User: The target is the Fe-S cluster assembly iron-binding protein IscA from Nocardioides.

Target sequence: MLTLTENARDILRKVPHQPELGPGAGLRISRSQAGDGVFLTSLTHAPRRGDEVLDDDGARVFLGPLAAERYDGGRLDARTDPQGRIEFVVRRAS

Starting nanobody, numbered sequentially: QVKLEESGGGLVQAGGSLRLSCAASERLPSTAAMAWFRQAPGAEREFVAVISWGSGNTYYADSVKGRFTISRDNAKVTVYLQMNNLKREDTAVYFCAVKHYDPTPDEDVFRTYWGQGTQVTVSS

Predicted structure:
Amino acid sequence: MLTLTENARDILRKVPHQPELGPGAGLRISRSQAGDGVFLTSLTHAPRRGDEVLDDDGARVFLGPLAAERYDGGRLDARTDPQGRIEFVVRRAS
Amino acid sequence: QVKLEESGGGLVQAGGSLRLSCAASERLPSTAAMAWFRQAPGAEREFVAVISWGSGNTYYADSVKGRFTISRDNAKVTVYLQMNNLKREDTAVYFCAVKHYDPTPDEDVFRTYWGQGTQVTVSS
Repeated sequence: MLTLTENARDILRKVPHQPELGPGAGLRISRSQAGDGVFLTSLTHAPRRGDEVLDDDGARVFLGPLAAERYDGGRLDARTDPQGRIEFVVRRAS
Repeated sequence: QVKLEESGGGLVQAGGSLRLSCAASERLPSTAAMAWFRQAPGAEREFVAVISWGSGNTYYADSVKGRFTISRDNAKVTVYLQMNNLKREDTAVYFCAVKHYDPTPDEDVFRTYWGQGTQVTVSS
């Protein structure tokens, strides 16, 4: 099970308040469909069919099947860069 | 920091063509991807096409397959979107994005950079 840091929860609880996303929105982590082994994040209004859905008191994460395998037992954090932009970081289970 | 500069938008008649460009301010790692998204008035931003920076593999939304082609020039750090047989429903602001994925032994780091958008308007 992926767990969230306090910073990640705080940031992700704000996502449903963005008008373009709506109250069910969250962070989706998935394998790129370009077939290159790359994982991607996106803010989305809803999970896709087959996603594992995590809801930590309004902080929502949607994991595509391959992301669910890769990040099982991991810890999702969010950091702010010097320009105020958010980056997501997953510390994987060892 | 990656900055993105989009160009090539404009007004075109249905059935016509346009080519969009998006130049990145810095070299990109092989694990990056560049993508095009679009947003029509009152709609959600929707995926159009993506190209892996390292492999050059591509993927397209169903609505544009066979009409749009994404390509890259590694030396210029530039992605292109060739849009052919344009239709009125293709009218939107087109956004370039770079998605960084940086896997380390312990952590995966994800960053996304967006361009300002370029308007494409298809008239009948």

Reply: All structures and binding changes here are computed predictions, not measurements.

User: What does Phe110→Tyr in the nanobody's CDR3 do?

Reply: It is predicted to impair binding. Phe110 nestles among the target's Phe39, Leu40, Thr41, Tyr71 and Phe88, and its backbone hydrogen-bonds to that of Phe88. The tyrosine candidate has no reliable pose, perhaps because this largely hydrophobic site accommodates a hydroxyl poorly.

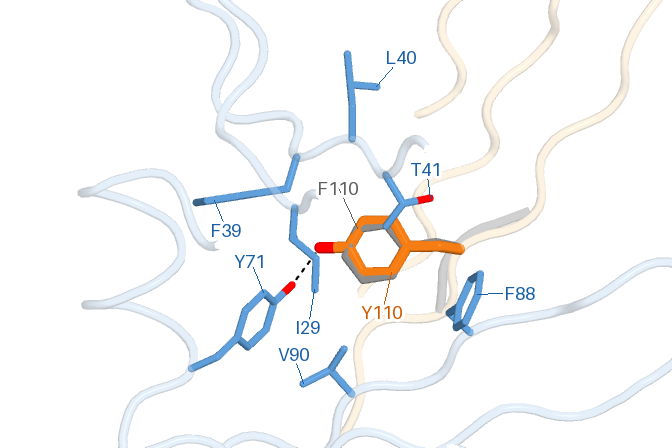
Phe110→Tyr near Phe39, Tyr71 and Phe88, with the old side chain gray, the new orange and target residues blue. Only one of the repeated predictions is pictured each time, with dashes for its possible hydrogen bonds; some don't hold up in repeat predictions, and the text doesn't count them.

User: What about Glu107→Asn with Thr112→Gln, both in CDR3?

Reply: The modelled interface deteriorates, and the pose becomes uncertain. Glu107 forms salt bridges with the target's Arg79 and Arg91, whereas Thr112 only grazes Thr41 and Arg85. Losing the charge is the likelier cause, though the mutations are not separated.

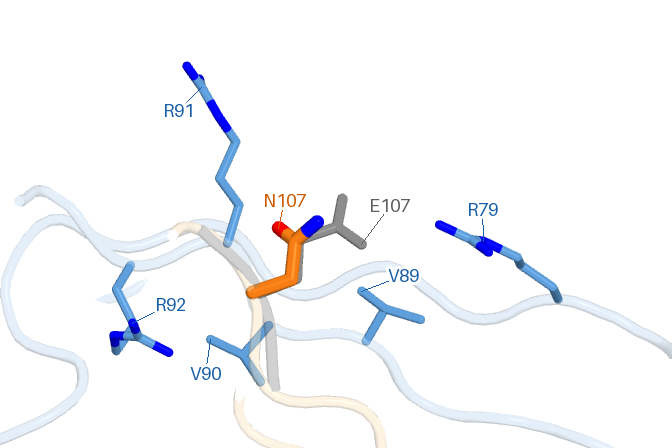
Glu107→Asn beside the target's Arg79, Val89 and Arg91.

User: And Tyr59→Thr in CDR2 together with Phe110→Tyr?

Reply: This candidate is predicted to bind more weakly, with no dependable pose. Tyr59 touches and hydrogen-bonds to the target's Gln33, which threonine may not reach. Phe110→Tyr is unfavorable alone, so the threonine's share is unclear.

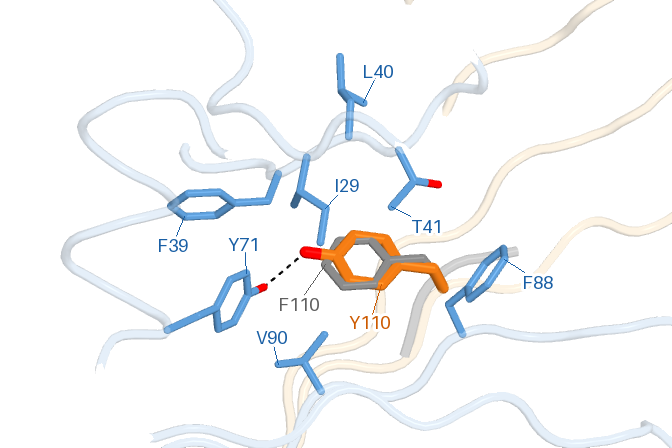
Phe110→Tyr among the target's Phe39, Leu40, Tyr71 and Phe88.

User: How do Asp108→Glu and Phe110→Ser fare in CDR3?

Reply: They are predicted to impair binding severely, leaving the placement unresolved. Asp108 forms salt bridges with the target's Arg70 and Arg92 and hydrogen-bonds to Tyr71 and the Val90 backbone. Glutamate keeps the charge but lengthens the reach, while serine removes the ring at 110. Either could matter.

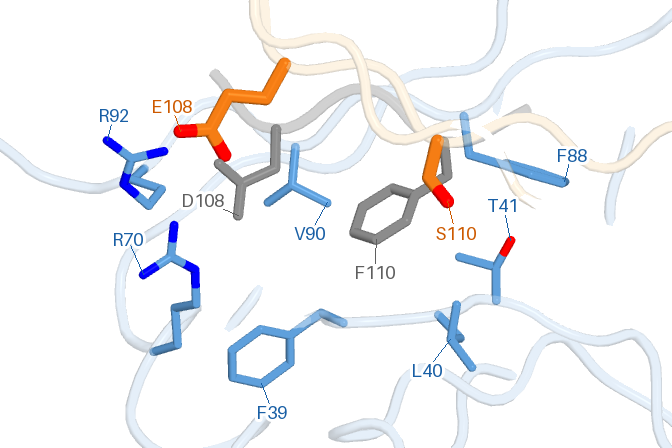
Asp108→Glu and Phe110→Ser, overlaid on the reference pose, near the target's Phe39, Arg70, Phe88 and Arg92.

User: What happens with Thr31→Ser in CDR1 and Arg111→Ser in CDR3?

Reply: Predicted binding is essentially unchanged, so the reference stays. Either residue at 31 just brushes the target's Val38. Arg111's salt bridge to the target's Glu87 becomes a serine hydrogen bond, suggesting that this charge pair is dispensable.

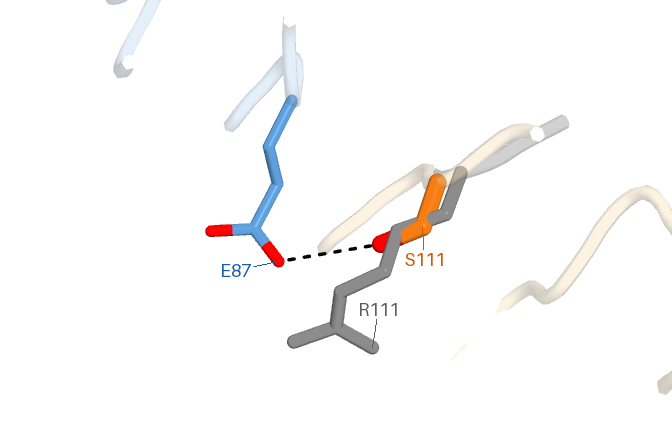
Arg111→Ser beside the target's Glu87.

User: And Thr104→Ser with Asp108→Ala, in CDR3?

Reply: The modelled interface deteriorates, and no clear pose emerges. Thr104 hydrogen-bonds to the target's Arg92 through its backbone, which serine could also do. Alanine cannot replace Asp108's salt bridges, making it the stronger suspect.

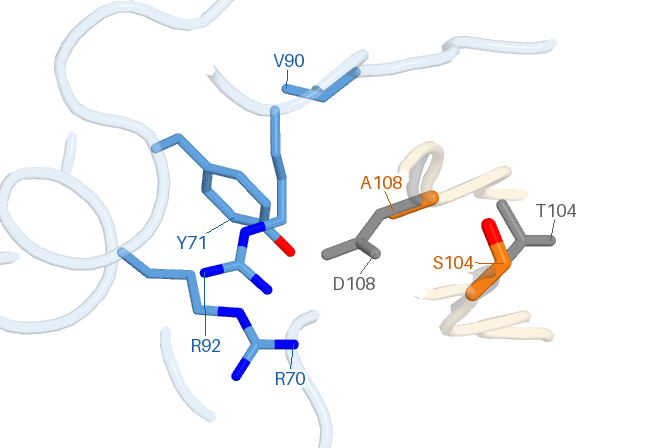
Asp108→Ala and Thr104→Ser near the target's Arg70, Tyr71 and Arg92.

User: What does Asp108→Tyr do alone?

Reply: The candidate is predicted to bind far more weakly and cannot be placed reliably. A bulky neutral ring replaces the compact acid linking the target's Arg70, Tyr71 and Arg92, so both charge and size probably count.

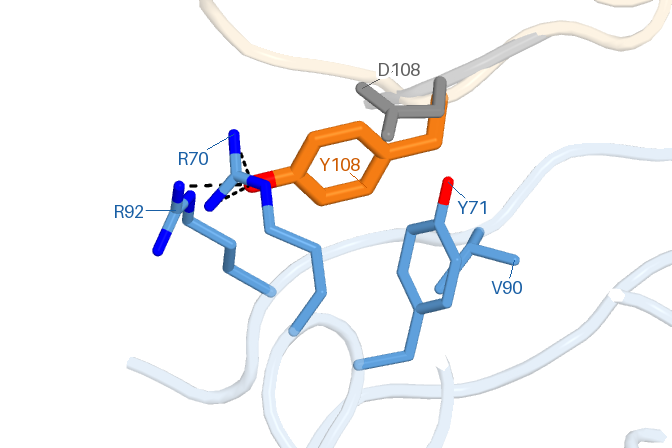
Asp108→Tyr beside the target's Arg70, Tyr71, Val90 and Arg92.

User: How about Glu107→Asn with Asp108→Ser?

Reply: The modelled interface deteriorates sharply, without a trustworthy pose. These neighboring acids pair with the target's Arg79, Arg91, Arg70 and Arg92. Neutral polar groups apparently cannot stand in for them against such a positive surface.

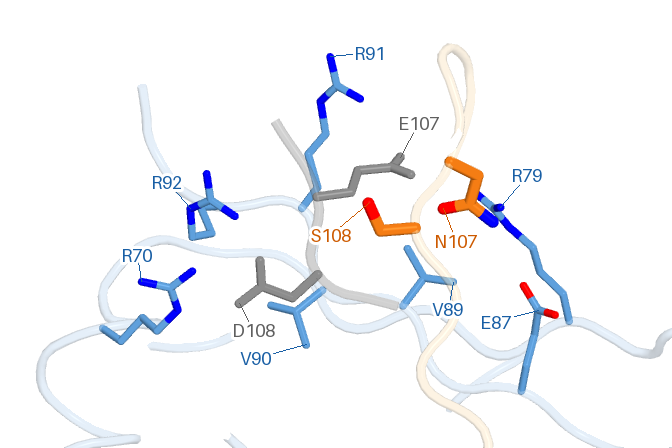
Asp108→Ser and Glu107→Asn, overlaid on the reference pose, near the target's Arg70, Arg79, Arg91 and Arg92.

User: What comes of Lys99→Trp and Thr112→Glu in CDR3?

Reply: The pair is predicted to impair binding, and the pose is in doubt. Lys99 rests against the target's Leu40 and hydrogen-bonds to the Thr41 backbone. Tryptophan may be too large there, or the new charge at 112 may be unwelcome.

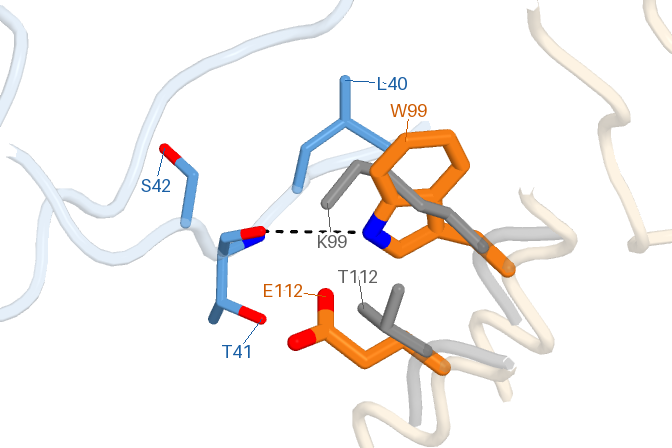
Lys99→Trp and Thr112→Glu near the target's Leu40, Thr41 and Ser42.

User: And Asp106→Tyr in CDR3?

Reply: Predicted binding holds about level, and the mutation is not kept. Both residues make a backbone-to-backbone hydrogen bond with the target's Arg92, which probably explains the tolerance. The nanobody's Glu107 loses some packing against the target's Arg91.

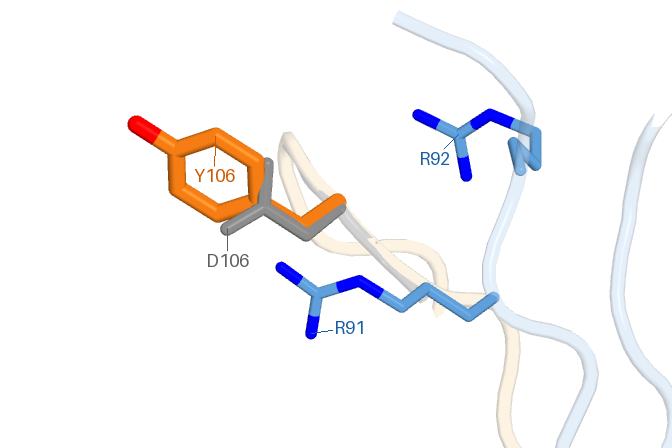
Asp106→Tyr beside the target's Arg91 and Arg92.

User: What about Tyr101→Lys in CDR3?

Reply: It is predicted to impair binding greatly, with no settled pose. Tyr101 lies against the target's Val38 and Phe39 and hydrogen-bonds to Arg70. Lysine gives up the ring and could be repelled by that arginine.

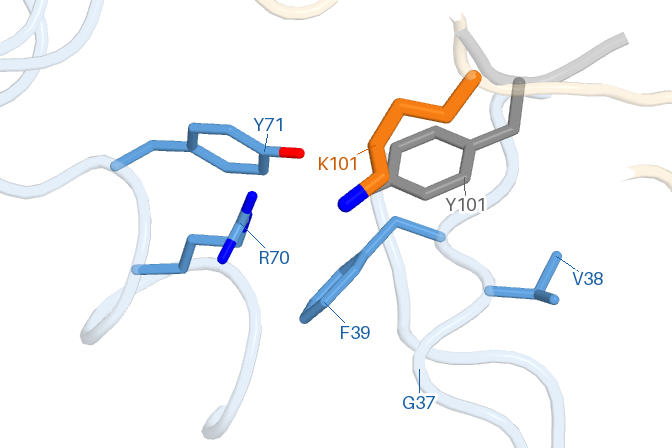
Tyr101→Lys near the target's Val38, Phe39 and Arg70.

User: How does Lys99→Phe fare?

Reply: This candidate is predicted to bind more tightly and becomes the reference. Phenylalanine keeps the contact with the target's Leu40, although the hydrogen bond to Thr41 goes, as does the one from the nanobody's Tyr59 to the target's Gln33. A hydrophobic ring smaller than tryptophan plausibly suits the leucine better than a charged chain.

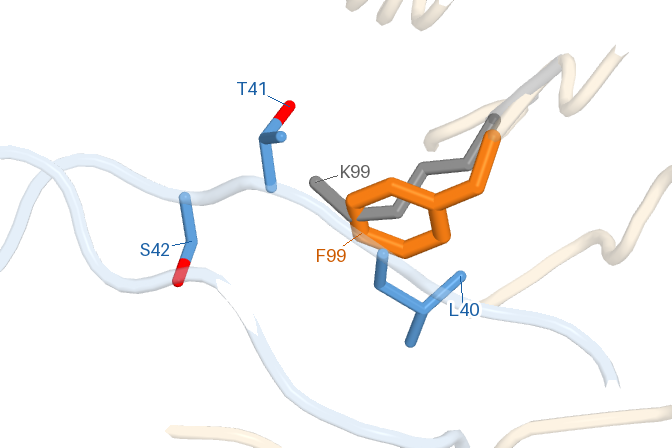
Lys99→Phe beside the target's Leu40, Thr41 and Ser42.

User: And Ala33→Glu in CDR1?

Reply: The modelled interface improves, so this is carried forward. Alanine has no persistent target contact, while the longer glutamate hydrogen-bonds to the target's Ser32 and leans on Val38, likely explaining the gain. The nanobody's Tyr59 also regains its hydrogen bond to the target's Gln33.

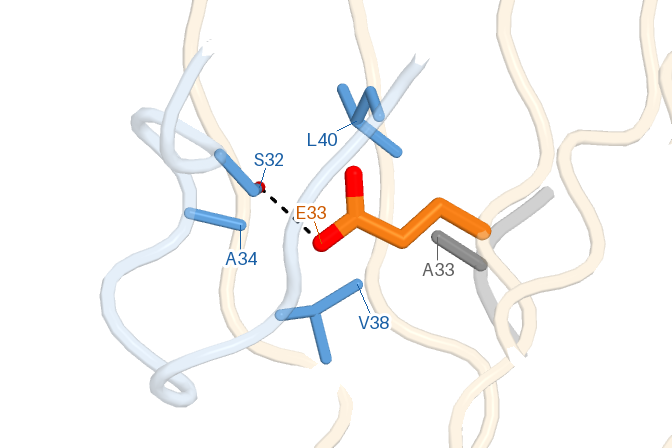
Ala33→Glu near the target's Ser32, Ala34 and Val38.

User: What do His100→Leu and Pro105→Glu do in CDR3?

Reply: Together they are predicted to improve binding, and both join the reference. Neither residue at 100 steadily touches the target. Position 105 keeps its backbone hydrogen bond to the target's Arg92, and the nanobody's Glu107 gains one to the same arginine. Added negative charge or altered loop shape may help, but neither mutation can be credited alone.

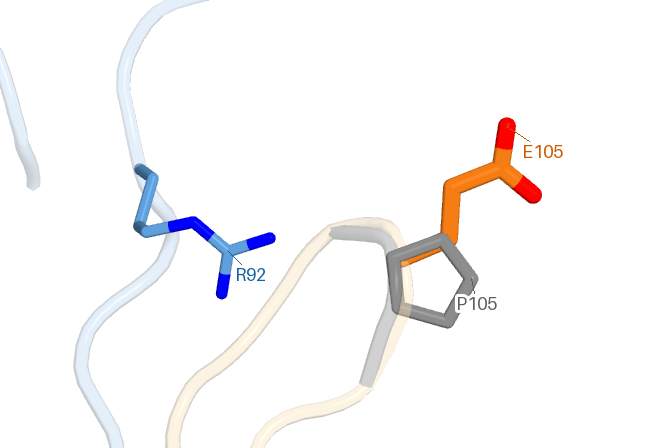
Pro105→Glu beside the target's Arg92.

User: How about Tyr113→Val in CDR3?

Reply: Predicted binding hardly moves, and tyrosine stays. Valine loses the ring's contact with the target's Arg85, which the nanobody's like-charged Arg111 now approaches. The nanobody's Thr112 gains a hydrogen bond to the target's Thr41 backbone, possibly offsetting this.

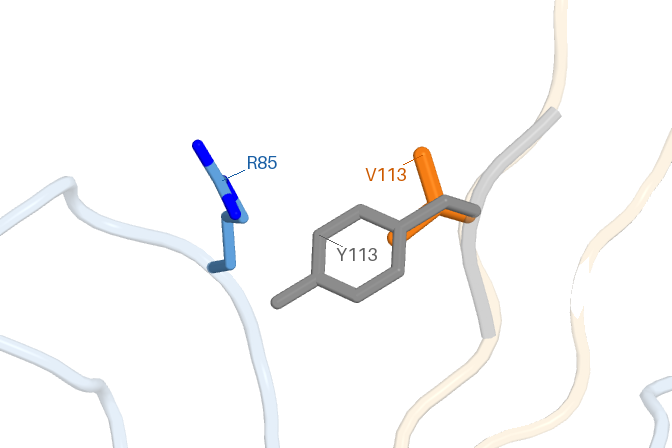
Tyr113→Val beside the target's Arg85.

User: And Pro29→Ser in CDR1 with Val109→Thr in CDR3?

Reply: The modelled interface improves, making this the reference. Position 29 makes no lasting target contact either way. Threonine keeps valine's contact with the target's Val89 and adds Glu87, which may suit its more polar character. However, the nanobody's Glu107 loses its backbone bond to the target's Arg92, and Asp108 its packing there, so the contacts do not clearly explain the pair's gain.

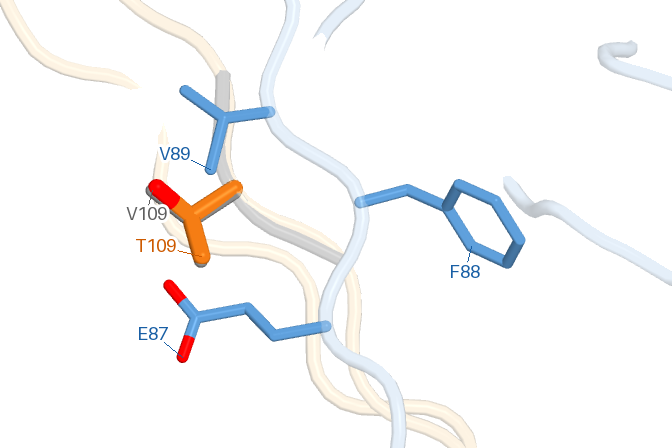
Val109→Thr near the target's Glu87, Phe88 and Val89.

User: What does Glu105→Asp do?

Reply: The modelled interface is about as good, so glutamate remains. Both acids reach the target's Arg92 through a backbone hydrogen bond, so length seems unimportant. The nanobody's Asp106 gains a salt bridge to the target's Arg91 without evident benefit.

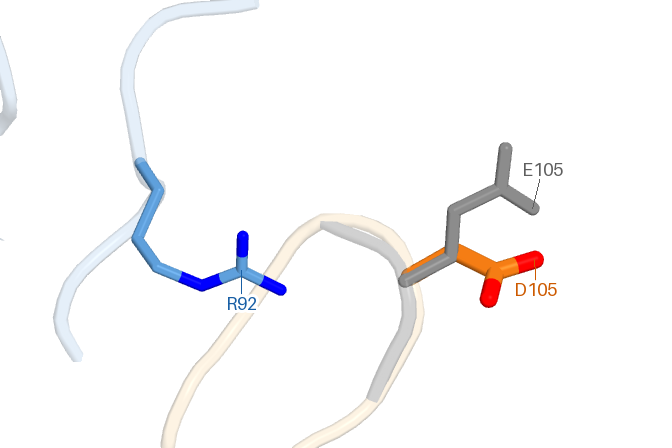
Glu105→Asp beside the target's Arg92.

User: And Glu107→Met with Phe110→Lys?

Reply: This candidate is predicted to bind much more weakly and has no convincing pose. Methionine cannot keep Glu107's salt bridge to the target's Arg91, and lysine puts a charge where Phe110 meets the target's aromatic cluster. Both plausibly contribute.

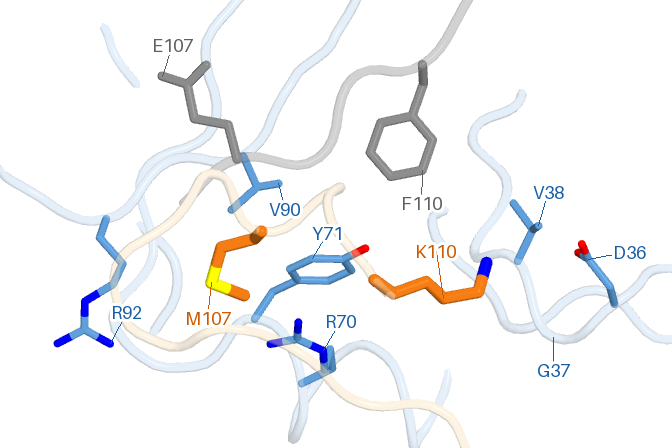
Glu107→Met and Phe110→Lys, shown with the target's Val38, Arg70, Tyr71 and Arg92.

User: Which design is best overall?

Reply: It is the reference carrying Pro29→Ser, Ala33→Glu, Lys99→Phe, His100→Leu, Pro105→Glu and Val109→Thr. It is predicted to bind far more tightly than the start, with a confidently modelled interface.

Final sequence: QVKLEESGGGLVQAGGSLRLSCAASERLSSTAEMAWFRQAPGAEREFVAVISWGSGNTYYADSVKGRFTISRDNAKVTVYLQMNNLKREDTAVYFCAVFLYDPTEDEDTFRTYWGQGTQVTVSS

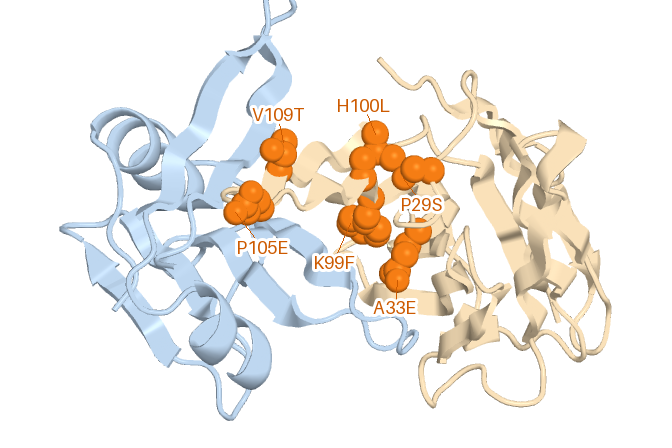
The final complex, with the target pale blue, the nanobody pale orange and the mutated side chains as orange spheres.

User: What does this target want from a binder?

Reply: The predictions favor a CDR3 that combines acids with aromatic rings and hydrogen-bonds to the target's backbone at Phe88, Val90 and Arg92. Asp108 supplies a compact acid for the target's Arg70 and Arg92, and Glu107 pairs with Arg91. Phe110 fits among the target's Phe39, Tyr71 and Phe88, while Tyr101 covers Val38 and Phe39 and bonds to Arg70.

Around that core, the predictions favor phenylalanine at nanobody position 99, against the target's Leu40, and glutamate at 33, reaching Ser32. Positions 105 and 106, which contribute mainly backbone bonds, tolerate the substitutions tried, as do 31, 111 and 113. The changes they disfavor are removing the acids at 107 and 108, adding bulk at 108, putting lysine at 101, and making 110 polar or charged, even by a single hydroxyl.